# Reading mutations in a nanobody against a YCII-related protein

The target is a YCII-related domain-containing protein from Alphaproteobacteria, possibly just one domain of it.

Target sequence: MALTAKYLFIVSMDVEPEYEDLFNDVYDREHVPNICKVPGVITAYRLKLEEAELSVGSRAANKSAETPQKYMAIYELERADIPGSDAWAAQAEIGLWSTKVRPHTLNRRHELRKIL

Starting nanobody sequence: QVQLVESGGGSVQAGGSLRLSCAASGTDVRLYVMGWFRQAPGKEREGVAALSTMFGTTYYADSVKGRFTVSLDNAKNTVYLQMNSLKPEDTALYYCAATDTLGVRKFRPKSYDYWGQGTQVTVSA

Computed backbone of the complex, before any changes:
């Protein structure tokens, strides 16, 4: 139930082209499942920037001078402090993400939002 | 590029206080996990305190809880470590560190990407 989530932790990034297949594979098979084991993480979504033109507001999406990152993960959380927890850090460190993938990521951005 | 400069170290008698400063440039400290570490001669670098502004959390090693306080001055882009009730065993070179990996183990030196040069704290008996 999405109604139990109170916060979204949003992580956006690009990846070096040579590592893109590894990035997606490790993120989907290993990293997201591990983070979802952290108490208070309800679910996660992995997203890729869609380059369709949007007509709302008469602006071409993704044509701004500051191009949005190609990849995003959104985590639904019960509490705002979960990503700073020891439990999160322990799971994030497991496997190939921290050593083989993250060093090849670029333009990382983090956001924490409260669901109103 | 992110640069960190520590200041405020010095010599003090046991029971005294010092405040260390970590001035950051090239970034906004609110987007980072900021950590304080120390290293005594012949010992490994150990975590002392950390601040994650985004999550509203502070972290302290058991050996300094209740004596040390980490804080932030947004206007000066500076993180402080207030050290009270200092003991001779607090004598060390103190470092400020930063990482934009927000879900890290706060007291592992390898979690941090940027480091200052260190400021010496000496506590005499």
């Amino acid at each position: 139930m999405a109604l139990t989530a109170k916060y979204l932790f949003i992580v956006s990034m690009d990846v070096e082209p040579e590592y893109e297949d590894l990035f997606n594979d490790v993120y989907d098979r290993e990293h997201v499942p591990n983070i979802c084991k952290v108490p208070g993480v309800i679910t996660a979504y992995r997203l890729k920037l869609e380059e369709a033109e949007l007509s709302v507001g008469s602006r071409a999406a993704n044509k701004s001078a500051e191009t949005p990152q190609k990849y995003m993960a959104i985590y639904e959380l019960e509490r705002a402090d979960i990503p700073g927890s020891d439990a999160w850090a322990a799971q994030a460190e497991i496997g190939l993400w921290s050593t083989k993938v993250r060093p090849h990521t670029l333009n990382r951005r983090h956001e924490l939002r409260k669901i109103l | 590029q992110v640069q960190l400069v520590e200041s405020g170290g010095g010599s003090v008698q046991a029971g005294g206080s010092l405040r260390l400063s970590c001035a950051a440039s090239g970034t906004d400290v609110r987007l980072y996990v900021m950590g304080w570490f120390r290293q005594a001669p012949g010992k490994e670098r150990e975590g002392v305190a950390a601040l994650s502004t985004m999550f509203g959390t502070t972290y302290y090693a058991d050996s300094v809880k209740g004596r040390f306080t980490v804080s932030l001055d947004n206007a000066k882009n500076t993180v402080y470590l207030q050290m009270n009730s200092l003991k001779p065993e607090d004598t060390a070179l103190y470092y400020c560190a930063a990482t934009d990996t927000l879900g890290v183990r706060k007291f592992r030196p390898k979690s941090y990407d940027y480091w200052g040069q260190g400021t010496q704290v000496t506590v005499s008996a």

The site combines a target helix (Pro83 to Glu93), strand residues (Phe9, Arg109 to Leu112) and loop residues (Ala80, Asp81, Arg102, Arg108). The nanobody initially binds, in the model, through CDR2 and CDR3. Numbering is sequential along each chain, not an antibody scheme, and residues are the binder's unless marked as the target's.

All structures and binding effects here are computed, not measured. Each design is built from and compared with the reference, the best design so far.

## Tyr59Asn, Asp100Leu, Thr101Arg

Q: Quick sanity check on these mutations: predicted gain, loss, or wash?

A: Loss, and no reliable pose emerges. In the reference, Tyr59 hydrogen-bonds to the target's Gly84 backbone, Asp100 pairs with target Arg102 and Arg108, and Thr101 hydrogen-bonds to target Arg102. Removing an acid and adding a base beside two arginines is plausibly repulsive.

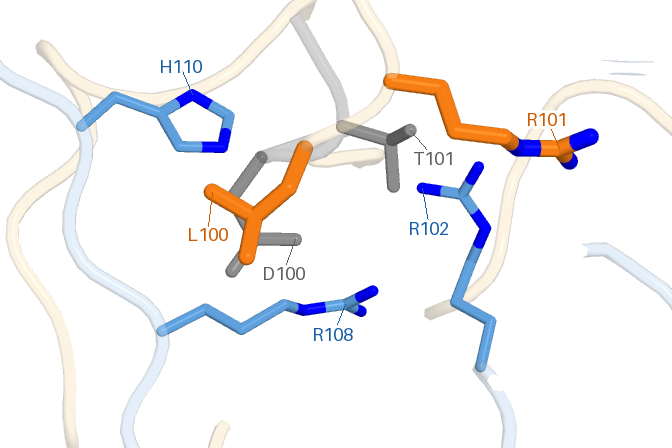
Asp100Leu and Thr101Arg near target Arg102, Arg108 and His110, with old side chains gray, new ones orange and target residues blue. Dashes in these pictures mark polar contacts in a single prediction; the text counts only contacts that most of the models share.

## Tyr59Phe, Val104Phe, Arg105Phe

Q: State whether this trio is predicted to be favourable or unfavourable for binding.

A: Unfavourable, with the docking left uncertain. Phenylalanine can supply neither a hydroxyl at 59 nor Arg105's salt bridge to target Glu93. It also adds bulk where Val104 only grazes target Ala89. Any of these could be responsible.

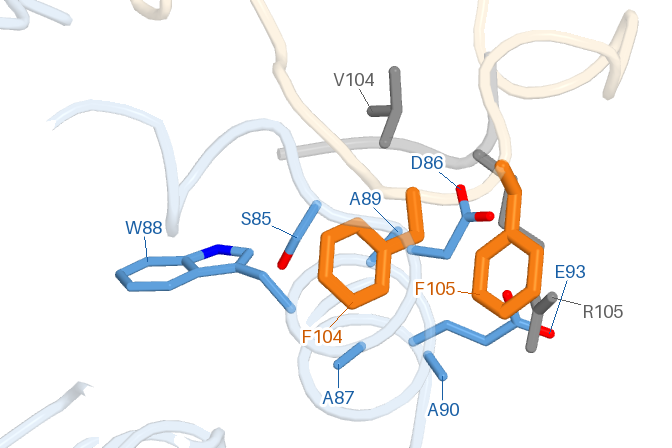
Arg105Phe and Val104Phe overlaid on the earlier pose, beside target Ser85 to Ala90 and Glu93.

## Thr101Lys, Lys106Arg, Arg108Lys

Q: Should this combination be avoided?

A: Yes, predicted binding drops, and the nanobody cannot be placed with confidence. Two swaps preserve charge: Lys106 hydrogen-bonds to the target's Gly84 backbone in the reference, and binder Arg108 pairs with target Glu93. Thr101Lys puts a positive charge beside target Arg102, making it a reasonable but unproven suspect.

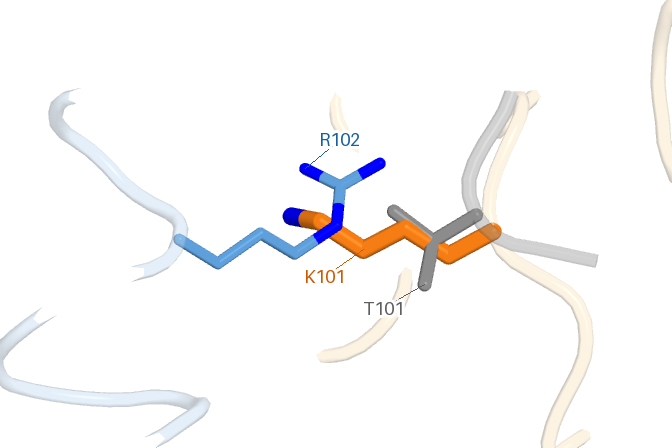
Thr101Lys overlaid on the earlier pose, beside target Arg102.

## Arg30Asn, Phe55Tyr

Q: Quick check on Arg30Asn with Phe55Tyr: predicted gain, loss, or wash?

A: A large gain, and this design becomes the reference. Phe55 rested against target Phe9, Asp81, Pro83 and Gly84. Tyr55 lies against target Ala80 and Asp81 and hydrogen-bonds to the Ala80 backbone, presumably through its added hydroxyl.

Arg30 had no lasting partner, whereas Asn30 brushes target Arg108 and Arg109, where shedding positive charge may help. Leu102 also gains a backbone hydrogen bond to target His110. The credit belongs to the pair.

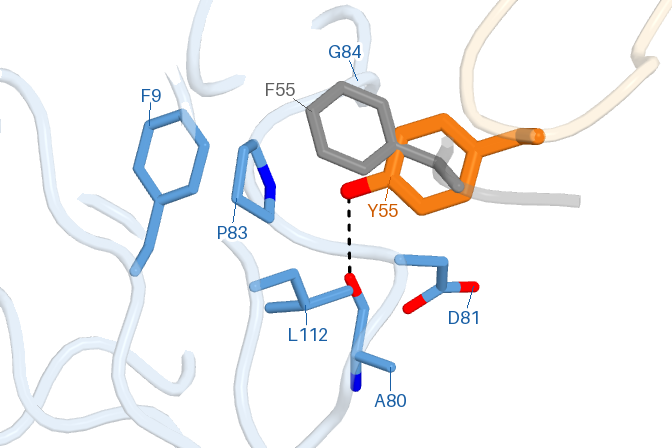
Phe55Tyr among target Phe9, Ala80, Asp81, Pro83, Gly84 and Leu112.

## Arg105Phe, Asp113Asn

Q: Is this pair favourable or unfavourable for predicted binding?

A: Favourable, and both mutations are carried forward. Arg105 gives up its salt bridge to target Glu93, but Phe105 covers target Asp86, Ala89, Ala90 and Glu93. Small alanines leave a helix face open, which probably suits a flat ring. Asn113 loses the aspartate's bridge to target Arg102, so the design improves despite surrendering charge pairs.

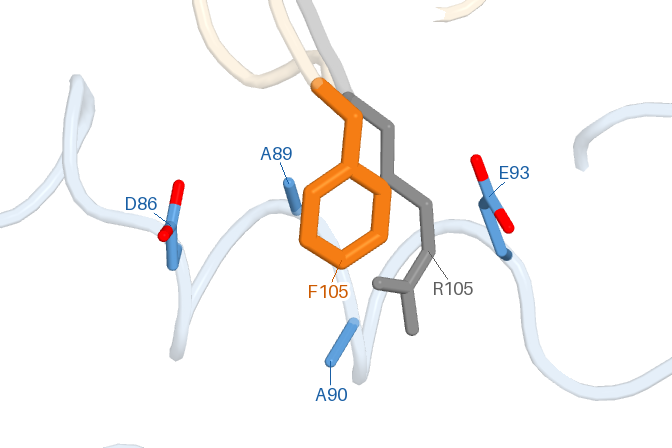
Arg105Phe beside target Asp86, Ala89, Ala90 and Glu93.

## Leu102Val, Asn113Asp

Q: Should Leu102Val with Asn113Asp be avoided?

A: Yes, modelled binding falls. Val102 keeps leucine's packing against target Phe9, Pro83 and His110 but lacks its backbone hydrogen bond to target His110. Asp113 gains salt bridges to target Arg102 and Arg108. Meanwhile, Asn30 and Asp100 lose hydrogen bonds to target Arg108, and Tyr32 leaves target Arg109. These losses may outweigh the new bridges.

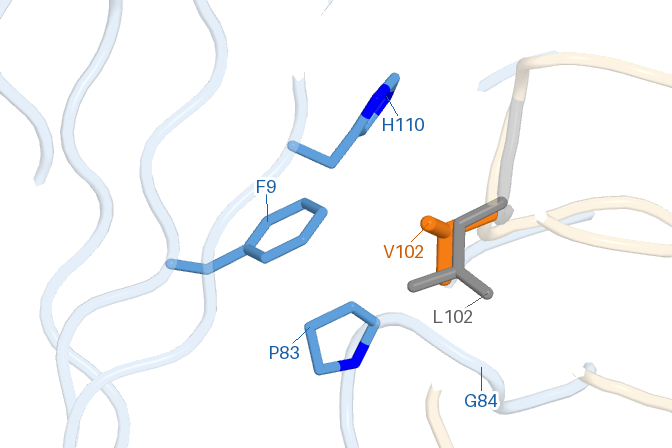
Leu102Val among target Phe9, Pro83, Gly84 and His110.

## Thr101Asp, Arg108Lys

Q: Quick sanity check on this pair: computed gain, loss, or wash?

A: A large loss. Locally, little looks amiss: Asp101 trades threonine's hydrogen bond to target Arg108 for a salt bridge to target Arg102, and Lys108 still pairs with target Glu93. The cost may lie in CDR1, where Asn30 and Tyr32 lose their hold on the target's Arg108 to His110 stretch.

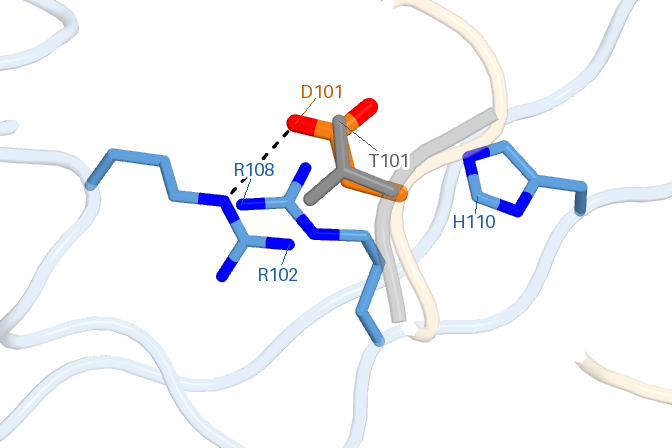
Thr101Asp near target Arg102, Arg108 and His110.

## Tyr55Ile, Phe105Leu

Q: State whether these mutations are predicted to be favourable or unfavourable.

A: Strongly unfavourable, with no dependable pose. Isoleucine lacks the ring and hydroxyl that Tyr55 presents to target Ala80, Asp81 and Leu112. Leucine offers less flat surface than Phe105 lays on the target helix. Hydrophobicity alone seems insufficient at one or both positions.

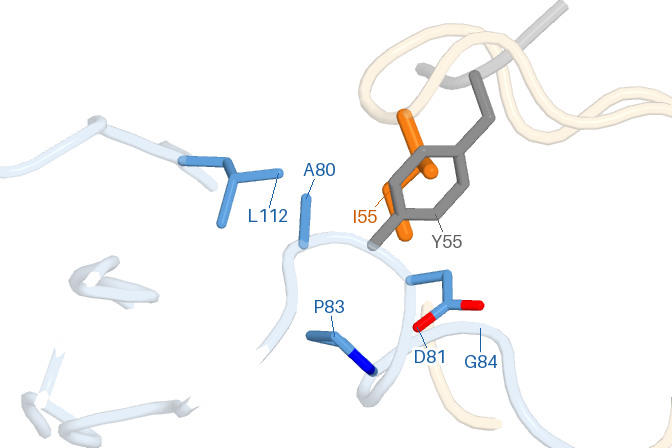
Tyr55Ile among target Ala80, Asp81, Pro83, Gly84 and Leu112.

## Tyr55Phe, Phe105Glu

Q: Should these two mutations be avoided?

A: Yes, binding is expected to weaken. Phe55 still packs in the same area but loses the hydrogen bond to target Ala80. Glu105 touches only target Glu93, giving up most of the helix coverage and setting acid against acid. A regained bond from Tyr59 to the target's Gly84 backbone apparently cannot compensate.

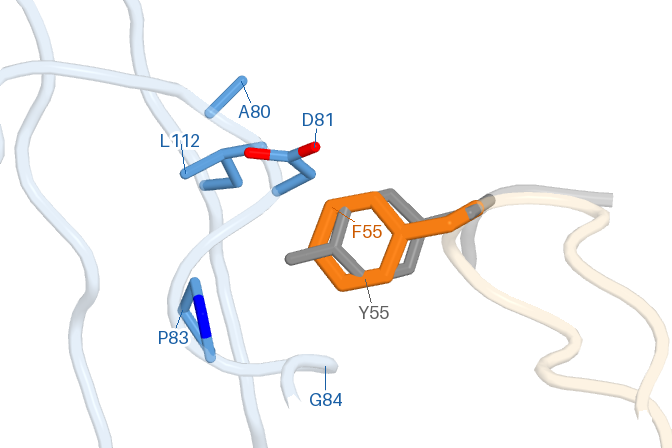
Tyr55Phe beside target Ala80, Asp81, Pro83, Gly84 and Leu112.

## Thr101Asp, Leu102Val, Arg108Lys

Q: Quick check on this trio: predicted gain, loss, or wash?

A: Gain, giving a new reference. Asp101 forms salt bridges with both target Arg102 and Arg108, replacing threonine's uncharged contacts. Val102 keeps leucine's packing partners without its backbone bond, Lys108 retains target Glu93, and Met54 reaches target Phe9.

Only Leu102Val separates this design from the much poorer Thr101Asp, Arg108Lys pair, yet it accompanied a loss with Asn113Asp. Its value seems to depend on context: perhaps the shorter side chain lets Asp101 settle between the arginines.

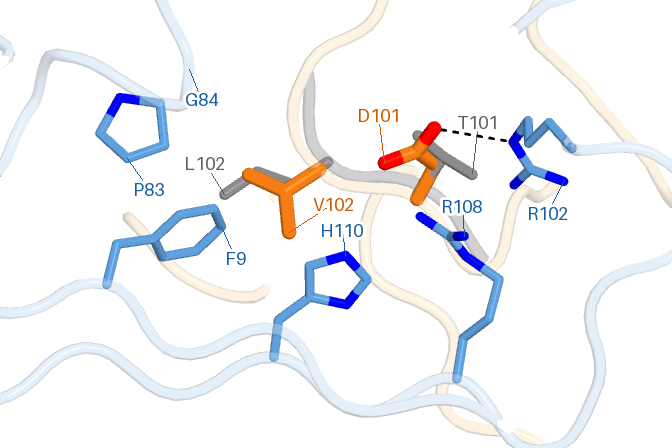
Leu102Val and Thr101Asp among target Phe9, Pro83, Gly84, Arg102, Arg108 and His110.

## Asp100Thr, Val104Ile, Asn113Leu

Q: Is this set favourable or unfavourable for modelled binding?

A: Very unfavourable, and the complex has no trustworthy arrangement. In the reference, Asp100 lies against target Arg108, Val104 skims target Ala89, and Asn113 has no persistent partner. Removing an acid beside the arginines may hurt, but the separate effects are unknown.

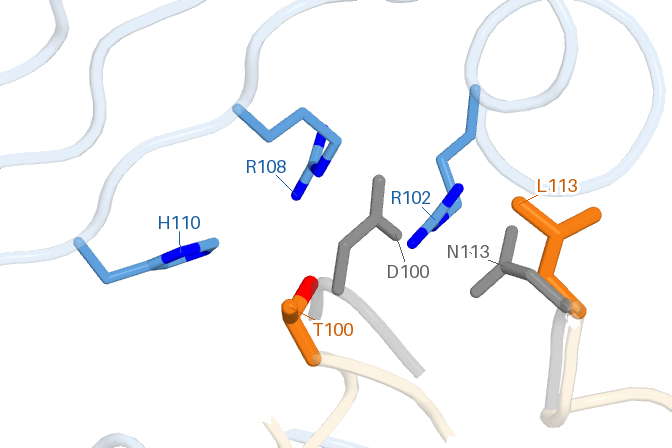
Asp100Thr and Asn113Leu overlaid on the earlier pose, near target Arg102, Arg108 and His110.

## Val102Leu, Phe105Arg, Lys108Arg

Q: Should this combination be avoided?

A: Yes, predicted binding drops sharply and the pose becomes uncertain. All three mutations restore starting residues. The ring on the target helix disappears, while leucine at 102 and Asp101 are together again, as in an earlier large loss. Either could matter more than changing the base that faces target Glu93.

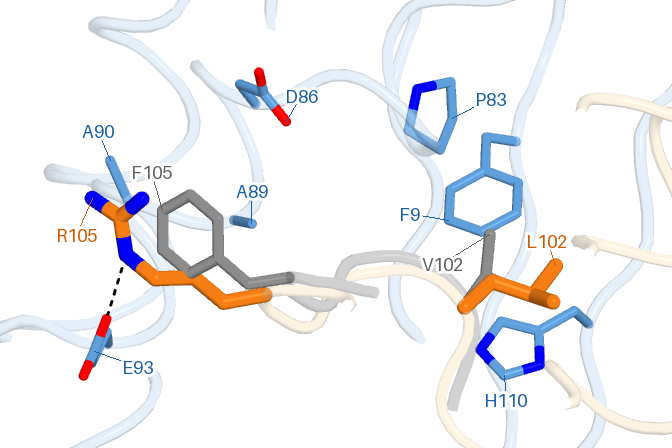
Val102Leu and Phe105Arg near target Phe9, Pro83, Asp86, Ala89, Ala90, Glu93 and His110.

## Asn30Trp, Asp101Tyr

Q: Quick sanity check on Asn30Trp with Asp101Tyr: predicted gain, loss, or wash?

A: A heavy loss. Trp30 leans on target Arg109 but forfeits asparagine's hydrogen bond to the target's Arg108 backbone. Tyr101 packs against target Arg102 and Arg108 and hydrogen-bonds to the latter, but cannot form aspartate's salt bridges. Lys108 also loses target Glu93. Bulk seems a poor substitute for these polar interactions.

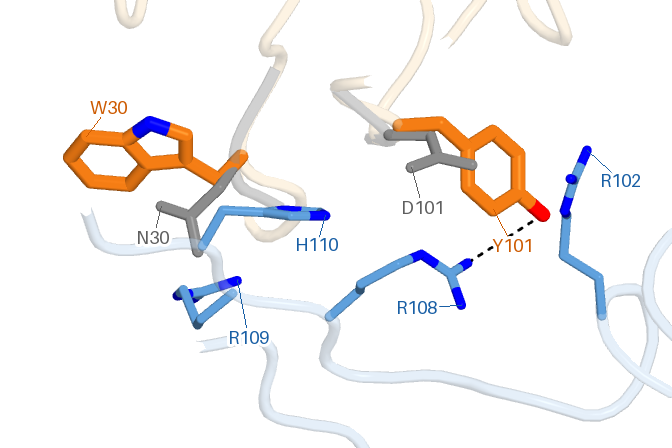
Asp101Tyr and Asn30Trp near target Arg102, Arg108, Arg109 and His110.

## Met34Arg, Phe107Leu, Asn113Asp

Q: State whether this trio is favourable or unfavourable for predicted binding.

A: Favourable, so all three enter the reference. Asp113 forms a salt bridge with target Arg102 that asparagine lacked. Val102 gains a backbone hydrogen bond to target His110, while Asp101 loses its bridge to target Arg108.

Positions 34 and 107 make no sustained target contact before or after, so contacts cannot explain their role. Asp113 also featured in an earlier loss and cannot take sole credit.

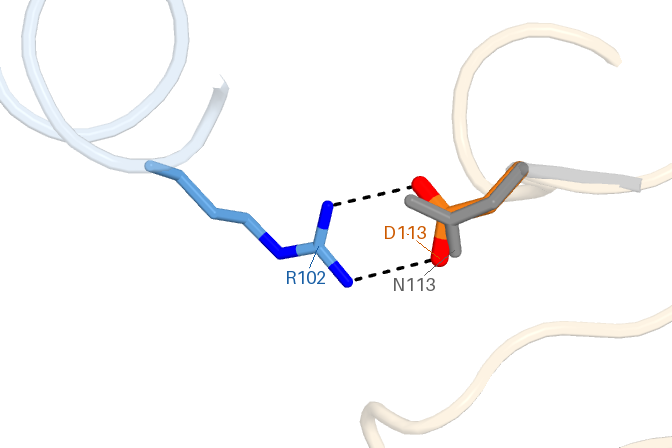
Asn113Asp beside target Arg102.

## Tyr59Gly, Phe105Leu

Q: Should this pair be avoided?

A: Yes, computed binding falls steeply. Leu105 reaches target Ala89 and Glu93 but no longer Asp86 or Ala90. Gly59 loses only a glancing contact with target Gly84, though glycine may also loosen CDR2. The backbone bond from Val102 to target His110 and the bridge from Asp100 to target Arg102 disappear too.

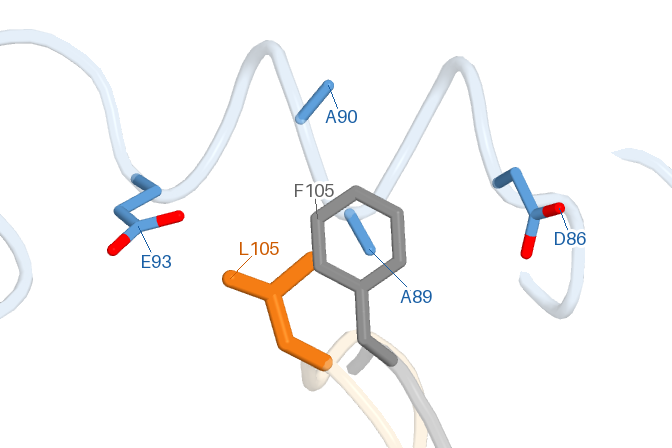
Phe105Leu beside target Asp86, Ala89, Ala90 and Glu93.

## Tyr55Arg, Asp100Ser, Phe105Tyr

Q: Quick check on these mutations: predicted gain, loss, or wash?

A: Loss. Arg55 keeps much of tyrosine's packing but not its hydrogen bond to target Ala80. Ser100 replaces salt bridges to target Arg102 and Arg108 with hydrogen bonds. Tyr105 covers the same helix residues as phenylalanine, so the other two mutations are likelier causes.

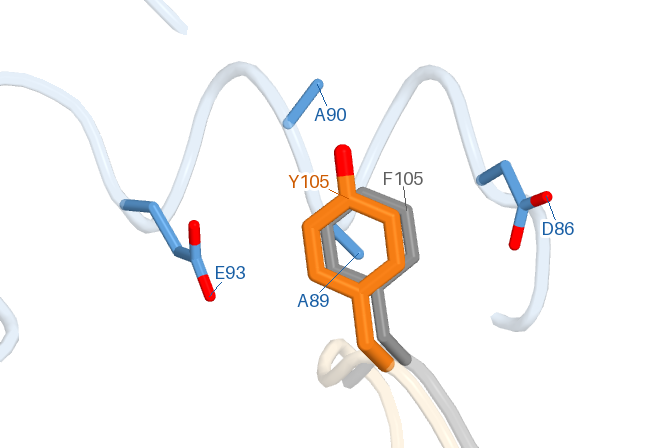
Phe105Tyr beside target Asp86, Ala89, Ala90 and Glu93.

## Asp100Tyr, Phe105Leu

Q: Is Asp100Tyr with Phe105Leu predicted to be favourable or unfavourable?

A: Highly unfavourable. Tyr100 still rests on target Arg108, but aspartate's salt bridges are gone. Leu105 again misses target Asp86 and Ala90. Every design containing Leu105 fares much worse, which suggests a need for the ring, although that mutation never appears alone.

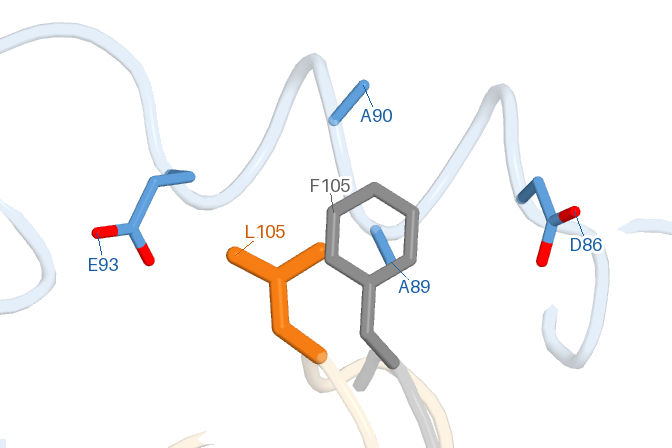
Phe105Leu near target Asp86, Ala89, Ala90 and Glu93.

## Tyr32Asp, Tyr59Trp, Thr99Ser

Q: Should this set be avoided?

A: Yes, predicted binding drops substantially. Tyr32 packs against target Arg109 and His110 and hydrogen-bonds to the latter's backbone, whereas Asp32 only hydrogen-bonds to target His110. Ser99 loses threonine's hydrogen bond to target Arg102, and Trp59, like tyrosine, just grazes target Gly84. Val102 loses its backbone bond as well. An extra acid apparently cannot offset these losses.

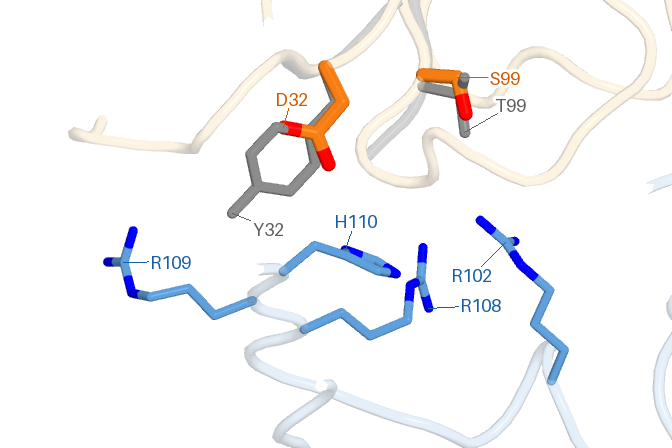
Tyr32Asp and Thr99Ser near target Arg102, Arg108, Arg109 and His110.

## The best design

The reference established by Met34Arg, Phe107Leu and Asn113Asp is the overall best. It has a confidently modelled interface and is predicted to bind far better than the start. It carries Arg30Asn, Met34Arg, Phe55Tyr, Thr101Asp, Leu102Val, Arg105Phe, Phe107Leu and Arg108Lys, with position 113 back to aspartate.

Final sequence: QVQLVESGGGSVQAGGSLRLSCAASGTDVNLYVRGWFRQAPGKEREGVAALSTMYGTTYYADSVKGRFTVSLDNAKNTVYLQMNSLKPEDTALYYCAATDDVGVFKLKPKSYDYWGQGTQVTVSA

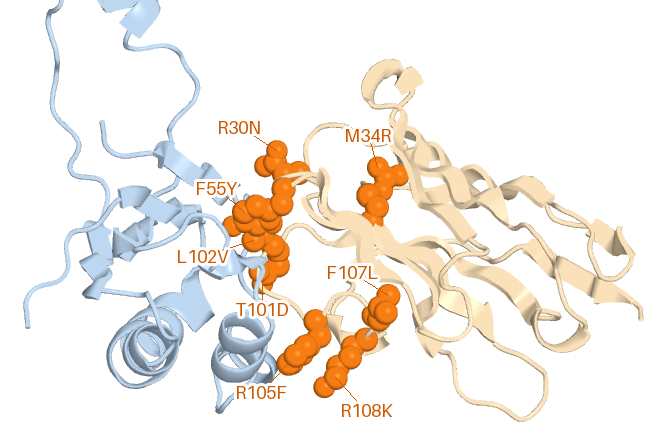
The whole final complex, with the target pale blue, the binder pale orange and side chains that differ from the start as orange spheres.

## What this target wants

The predictions favour acids facing target Arg102 and Arg108, supplied by Asp100, Asp101 and Asp113 and supported by Thr99's hydrogen bond. Beside them, Val102 and Met54 provide hydrophobic packing on target Phe9 and His110.

They also favour three aromatic contacts: Tyr32 on target Arg109 and His110, Tyr55 bonding to the target's Ala80 backbone, and Phe105 across the alanine-rich helix face. Lys106 bonds to the target's Gly84 backbone, and a base pairs with target Glu93, a role Lys110 fills in the final model.

The predictions discourage removing the acid at 100, placing a base or a bulky ring at 101, replacing Tyr32 or Tyr55, and putting leucine or glutamate at 105. Because the mutations come in groups, these preferences are inferences. An added salt bridge does not guarantee a predicted gain, especially when backbone hydrogen bonds along the target's Arg108 to His110 stretch are lost.